Biochemist: What is the target, and where does the binder sit?

Structural biologist: It is a DUF6166 domain-containing protein from the Bacillus cereus group, possibly just one domain of it. A nanobody is modelled against a mostly helical surface that mixes acidic and hydrophobic side chains. All structures and binding effects here are computed, not measured in a laboratory.

Biochemist: The target sequence is: MIAVKLSRTKDGDAVVEGVEHKMKYHSPSGFEFGYGGSGPADLAYNILLKYVKNMDIISTKYQQFKWDVIAAIPETGGVITVETIRDWVKVNIPEVDVDTLTWG

The starting nanobody is: QVQLQESGGGLVQAGGSLRLSCAVSGISISDYSMYWYRQAPGKQRELVAIIYIRGNTSYADSAKGRFTISRDNTKNTVYLQMDNLKPEDTAVYYCNAARGIVSYWGQGTQVTVSS

A model of the two together, with the target as the first chain:
């Protein structure tokens, strides 16, 4: 199941579907992907916020999610599945029971 | 045709070691996150270890400190080194390659740890 779809306009601007930019800690101008930076950090944070919904936990983990998942997406785009996020949370945030979360 | 072939399973005494291999053809593992799962009789399949595209790793709590996932991109092969094995590690171990919606599975290899 697709959780996040990532693409670019012809001018190279990132287009991210499936997650809102609710928390703008690093990049007020928007999300990015395919590298380690401010836009990718905010994308990682907001993806985890959508599912985990515990800001204290997310604050210690989102930089790792950025490097593990966001930075590995090709610059041309890709998708992040619900399964990828769920598996990542299961091993990297074991204090959260993934079976109690909403993955829809 | 994509094929993932696990090997290196077998019978081992508690405290022993095994090294599982997952030989991959039809894709380059450097483009995929690679996973090891296991499934014991009567249990749900559980995630054991991940090696991400960038080479960093994550482990389930049951595997931390004892198991090491690695890969050799030139041999297109993923490994799971399992040390200090316990009877509760007895399971069929599966290799998985994933990228976006694309996912490929191996057939599994049996690991049996006797007391």
């Amino acid at each position: 199941m697709i959780a996040v779809k990532l693409s670019r306009t012809k001018d190279g601007d990132a287009v991210v579907e499936g997650v809102e930019h609710k928390m703008k800690y690093h990049s007020p101008s928007g999300f990015e992907f395919g590298y380690g930076g401010s836009g990718p950090a905010d994308l990682a944070y907001n993806i985890l916020l959508k599912y985990v919904k515990n800001m204290d936990i997310i604050s210690t983990k989102y930089q790792q999610f950025k490097w593990d998942v966001i930075a590995a997406i090709p610059e041309t785009g890709g998708v992040i599945t619900v399964e990828t996020i769920r598996d990542w949370v299961k091993v990297n945030i074991p204090e959260v029971d993934v079976d109690t979360l909403t993955w829809g | 045709q994509v094929q993932l072939q696990e090997s290196g399973g077998g019978l081992v005494q508690a405290g022993g070691s095994l090294r599982l291999s997952c030989a991959v053809s039809g894709i380059s593992i450097s483009d995929y996150s690679m996973y090891w799962y296991r499934q014991a009789p009567g249990k749900q399949r559980e995630l054991v270890a991940i090696i991400y595209i960038r080479g960093n790793t994550s482990y389930a709590d049951s595997a931390k400190g004892r198991f090491t996932i690695s890969r050799d991109n030139t041999k297109n092969t993923v490994y799971l080194q399992m040390d200090n094995l316990k009877p509760e590690d007895t399971a069929v171990y599966y290799c998985n390659a994933a990228r976006g919606i694309v996912s490929y599975w191996g057939q599994g290899t049996q690991v049996t740890v006797s007391s």

Numbering each chain sequentially, what touches what?

Structural biologist: In the binder's framework, Y37 hydrogen-bonds to target D87, L47 rests against D87 and V91, and D61 meets P94. CDR2 spreads across target W67, D68, A71, A72, W88, V91 and N92, while CDR3 reaches target I2. The best design at any point is the reference, and each trial is built on it and compared with it.

Biochemist: What does S58L do in the binder's CDR2?

Structural biologist: The serine lies against target V91 and hydrogen-bonds to N92. With leucine, predicted binding is far weaker, and no reliable pose emerges. Leucine cannot make that hydrogen bond and may be too bulky, so the reference stays.

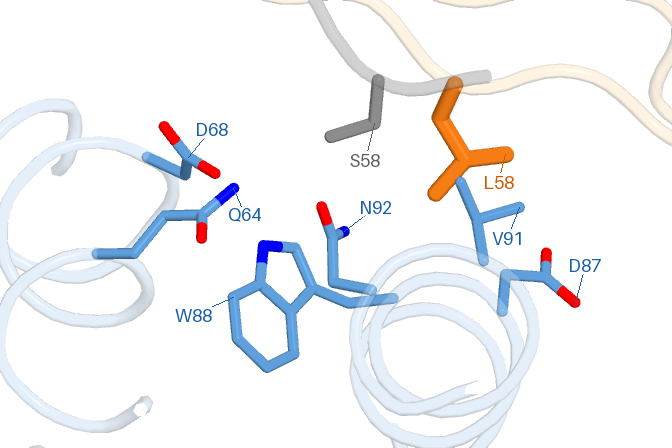
S58L near target V91 and N92, with the old side chain gray, the new one orange and target residues blue. These views use one predicted model apiece and draw its polar contacts as dashes; some don't hold up in repeat predictions, and the text doesn't count them.

Biochemist: And Y52W, in the same loop?

Structural biologist: The tyrosine contacts target D68 and W88, with hydrogen bonds to W88 and N92. The mutation is predicted to boost binding and enters the reference. Tryptophan loses those bonds but keeps both contacts and adds V69, so its broader ring may cover more hydrophobic surface. Binder Y35 also gains contact with target D87, and binder R54 with A72.

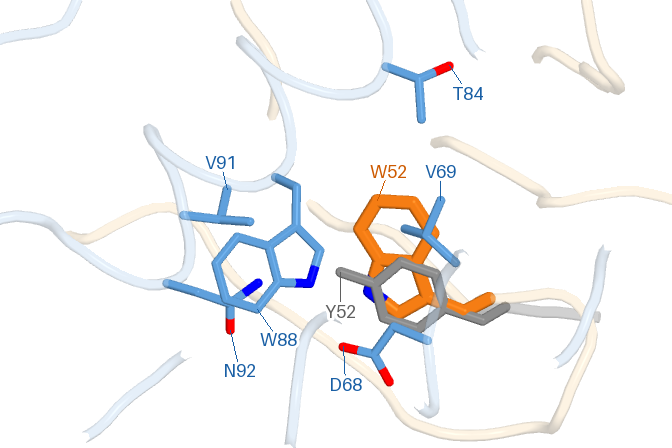
Y52W with target D68, V69, W88 and N92.

Biochemist: How about Y35L, in CDR1?

Structural biologist: This tyrosine now leans on target D87. The variant is expected to be a much weaker binder and is dropped. Its placement is uncertain, but the ring may provide a shape that leucine cannot.

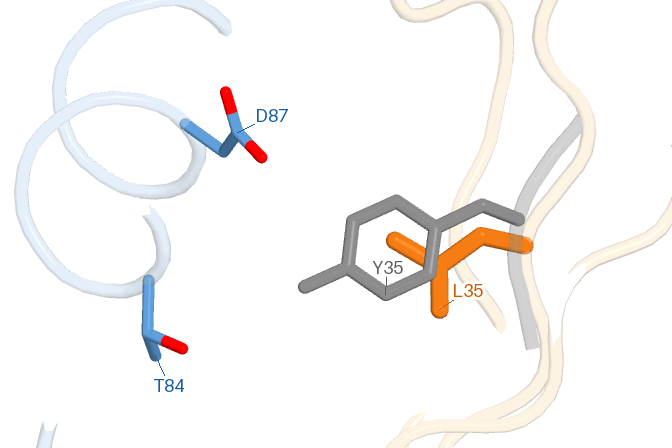
Y35L beside target T84 and D87.

Biochemist: What happens with S58Y?

Structural biologist: It replaces the serine that meets target V91 and N92. Predicted binding falls sharply, with no trustworthy pose, so serine stays. Tyrosine also has a hydroxyl, but carries it on a large ring that probably doesn't fit.

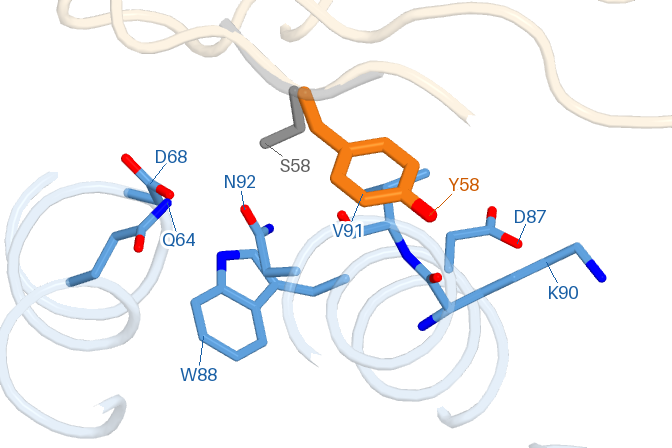
S58Y overlaid on the reference pose, near target V91 and N92.

Biochemist: And I101L, in CDR3?

Structural biologist: The isoleucine touches target I2. Leucine is expected to make a stronger binder and is carried forward. It keeps I2 and adds V79 on a target strand, suggesting that branching farther from the backbone suits this hydrophobic patch.

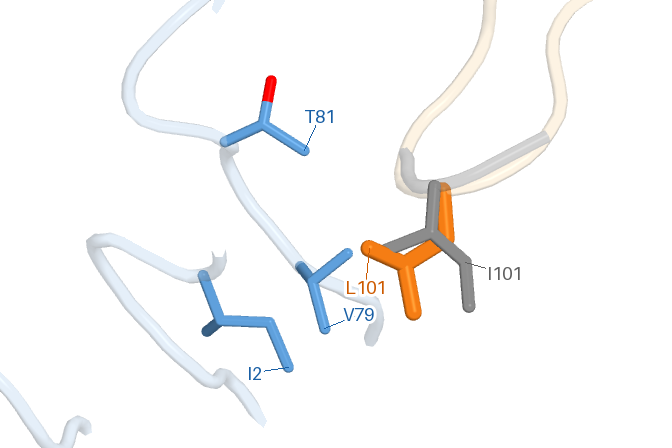
I101L with target I2, V79 and T81.

Biochemist: What about I50Q, in CDR2?

Structural biologist: The isoleucine only grazes target D87 and V91. Glutamine is predicted to diminish binding greatly, leaving no dependable pose, and is discarded. Such light contacts don't explain that, though a polar amide may be costly in a sheltered spot.

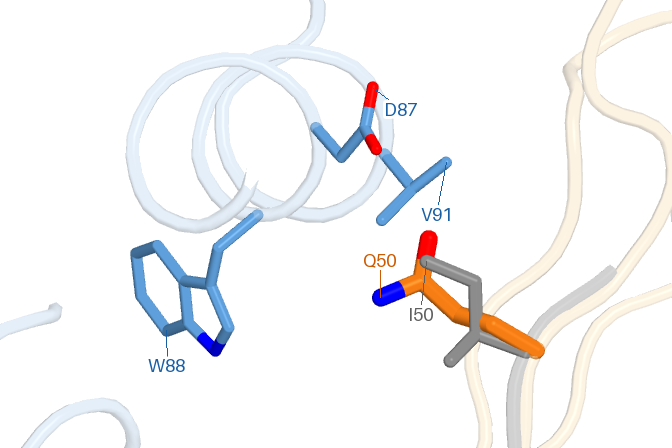
I50Q overlaid on the reference pose, near target D87, W88 and V91.

Biochemist: How does G100R fare in CDR3?

Structural biologist: The glycine brushes target V79 and T81. With arginine, predicted binding is much weaker and the complex is poorly defined. A long, charged side chain may be hard to accommodate against that strand, and the reference keeps glycine.

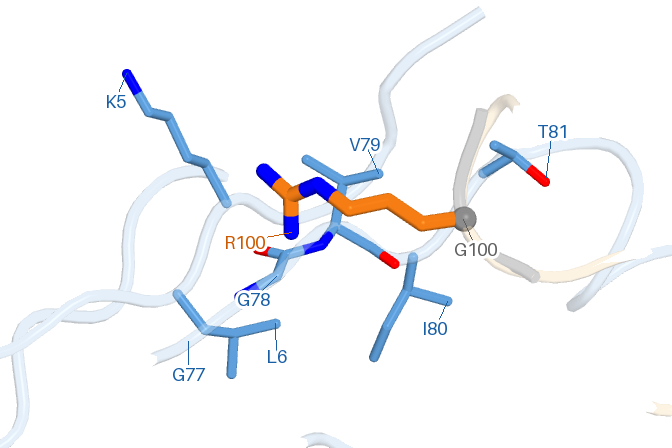
G100R overlaid on the reference pose, near target V79, I80 and T81.

Biochemist: And S58Y, now with L101 present?

Structural biologist: The serine still contacts target V91 and bonds to N92. Again the variant is expected to be a far weaker binder, with no settled pose, and is left behind. The CDR3 mutation apparently does nothing to relieve the likely crowding.

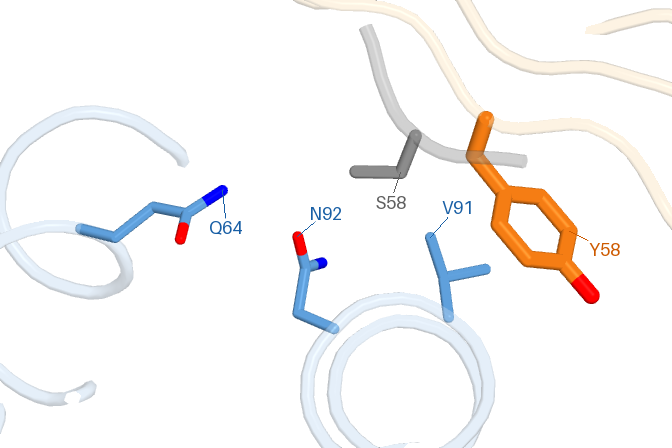
S58Y with target Q64, V91 and N92.

Biochemist: What does A98R do in CDR3?

Structural biologist: The alanine has no consistent contact with the target. Predicted binding is stronger with arginine, which joins the reference. It forms a salt bridge with target D87, probably because it has both the reach and the positive charge to meet that carboxylate.

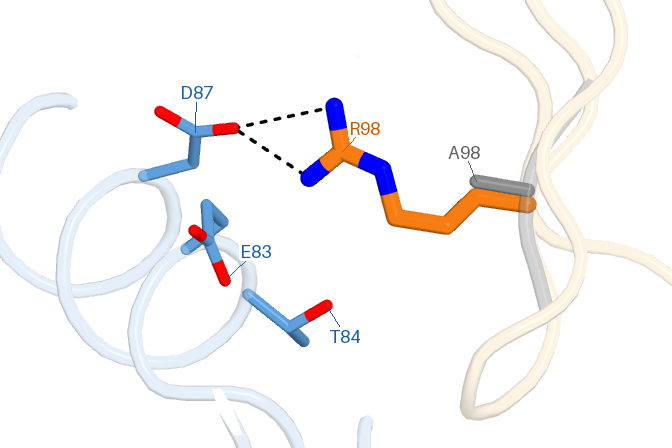
A98R with target E83, T84 and D87.

Biochemist: And R98L?

Structural biologist: That replaces the arginine paired with target D87. It is predicted to diminish binding, so arginine stays. Leucine merely skims target T84, and the lost salt bridge is the likely cost.

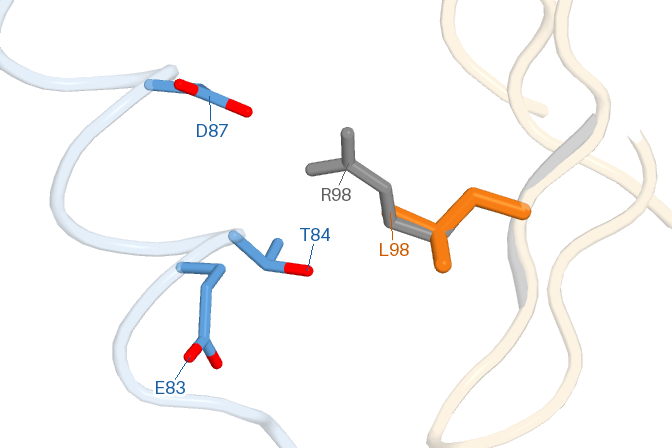
R98L with target E83, T84 and D87.

Biochemist: What about W52S?

Structural biologist: The tryptophan covers target D68, V69 and W88. Serine is expected to give a much weaker binder and is not kept. No convincing pose appears, plausibly because so small a side chain leaves a gap where the ring lay.

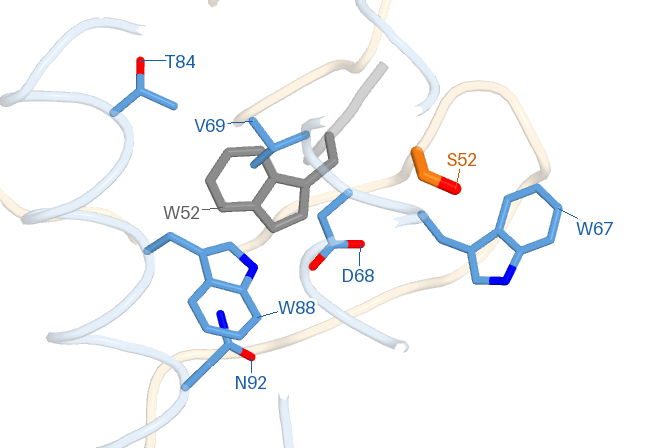
W52S with target D68, V69 and W88.

Biochemist: How does R98F compare?

Structural biologist: The arginine is again the partner of target D87. With phenylalanine, predicted binding is far weaker and the pose uncertain, so the reference stands. Like leucine it lacks the charge, and its rigid ring may also fit badly beside the acidic helix.

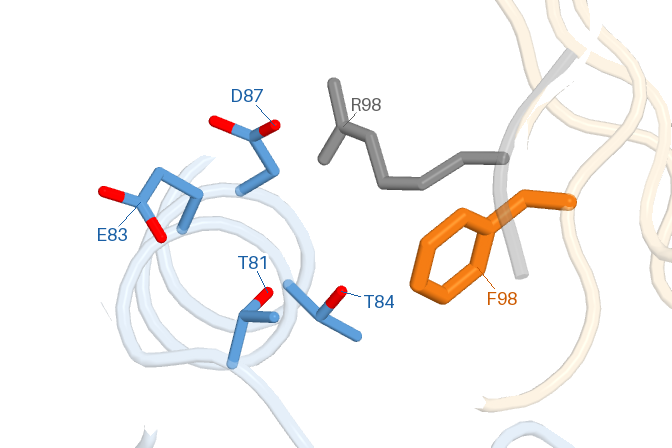
R98F with target T81, E83, T84 and D87.

Biochemist: And Y59A, in CDR2?

Structural biologist: The tyrosine has only marginal contact with target V91. Predicted binding is essentially unchanged, and the reference keeps tyrosine. Alanine makes the same faint contact, so the ring seems to contribute little to the interface.

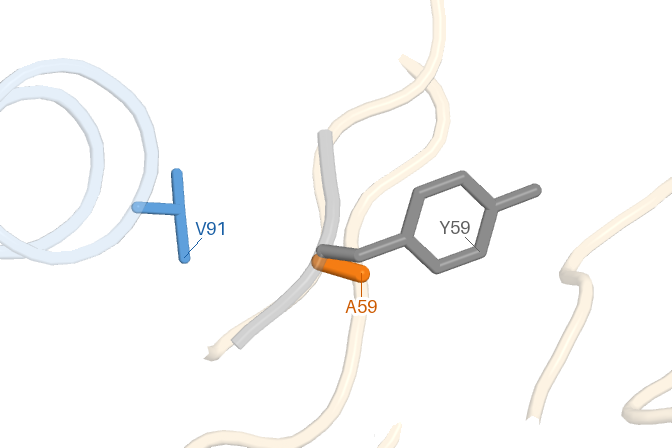
Y59A beside target V91.

Biochemist: What happens with G100N?

Structural biologist: The glycine sits lightly by target V79 and T81. The variant is expected to bind about as well, and is not adopted. Asparagine meets target G78 and hydrogen-bonds to the V79 backbone, yet these contacts bring no clear gain. The position evidently has room for a modest neutral side chain, though apparently not for arginine.

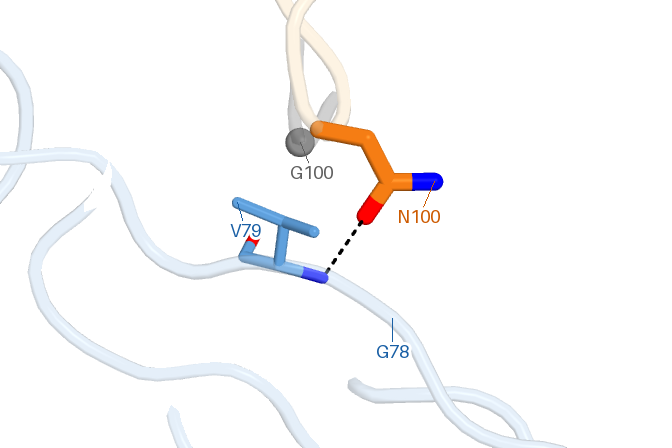
G100N with target G78 and V79.

Biochemist: And the reversion W52Y?

Structural biologist: The tryptophan lies over target D68, V69 and W88. Predicted binding stays about level, so the reference retains it. Tyrosine keeps D68 and W88 and trades V69 for a hydrogen bond to N92. Binder D61 regains target P94, while binder Y35 loses D87. Tryptophan's earlier advantage may therefore depend on context, and with R98 and L101 present either ring serves.

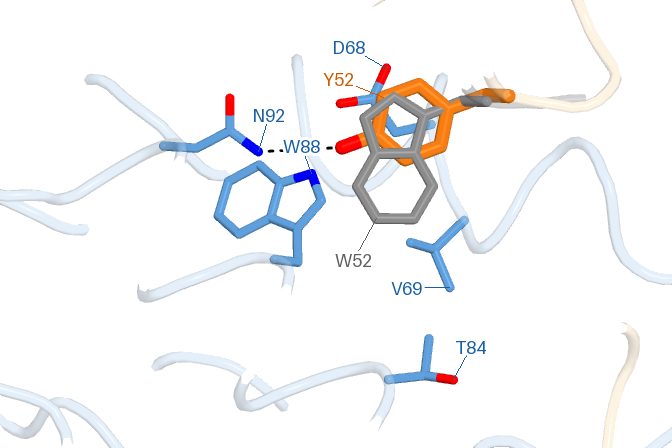
W52Y with target D68, V69, W88 and N92.

Biochemist: What does Y35R do?

Structural biologist: The tyrosine rests against target D87. Arginine is predicted to diminish binding severely, with no credible pose, and is set aside. A nearby acid evidently doesn't guarantee a useful salt bridge. Since leucine also fares badly, the ring itself may matter, perhaps by supporting neighbouring binder residues.

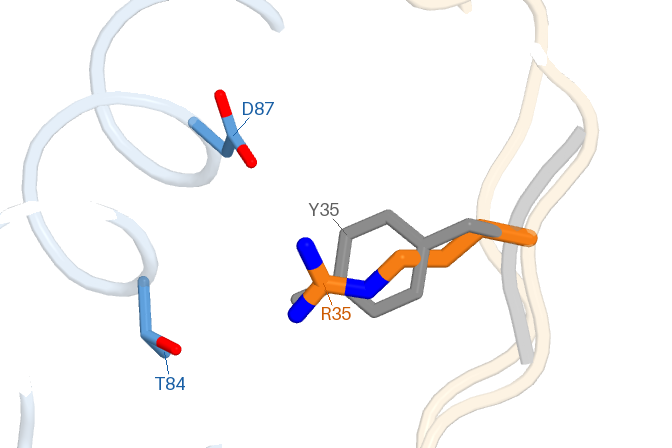
Y35R overlaid on the reference pose, near target T84 and D87.

Biochemist: Which design comes out best?

Structural biologist: The one carrying Y52W, A98R and I101L. It is expected to be a far stronger binder than the start, and its interface is modelled with confidence.

Its sequence is: QVQLQESGGGLVQAGGSLRLSCAVSGISISDYSMYWYRQAPGKQRELVAIIWIRGNTSYADSAKGRFTISRDNTKNTVYLQMDNLKPEDTAVYYCNARRGLVSYWGQGTQVTVSS

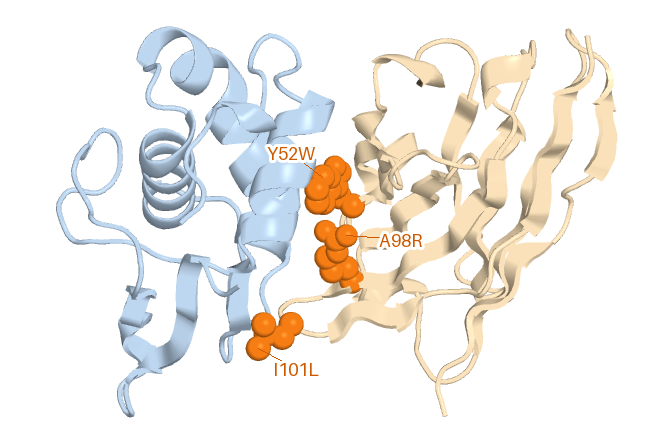
The whole final complex, with the target pale blue, the binder pale orange and side chains that differ from the start as orange spheres.

Biochemist: So what does this target want from a binder?

Structural biologist: The predictions favor a large aromatic at binder position 52, over target D68 and W88, and leucine at 101, against target I2 and V79. They favor arginine at 98 to pair with target D87, tyrosine at 35, isoleucine at 50, and a small serine at 58 that can bond to target N92. Binder Y37, L47, I53, R54 and N56 also carry contacts, though no mutation tests them.

Position 59 tolerates alanine, and 100 takes glycine or asparagine. The predictions argue against bulk at 58, serine at 52, glutamine at 50, hydrophobic replacements at 98, leucine or arginine at 35, and arginine at 100. Positive charge is favored at one particular place, position 98, where it reaches target D87.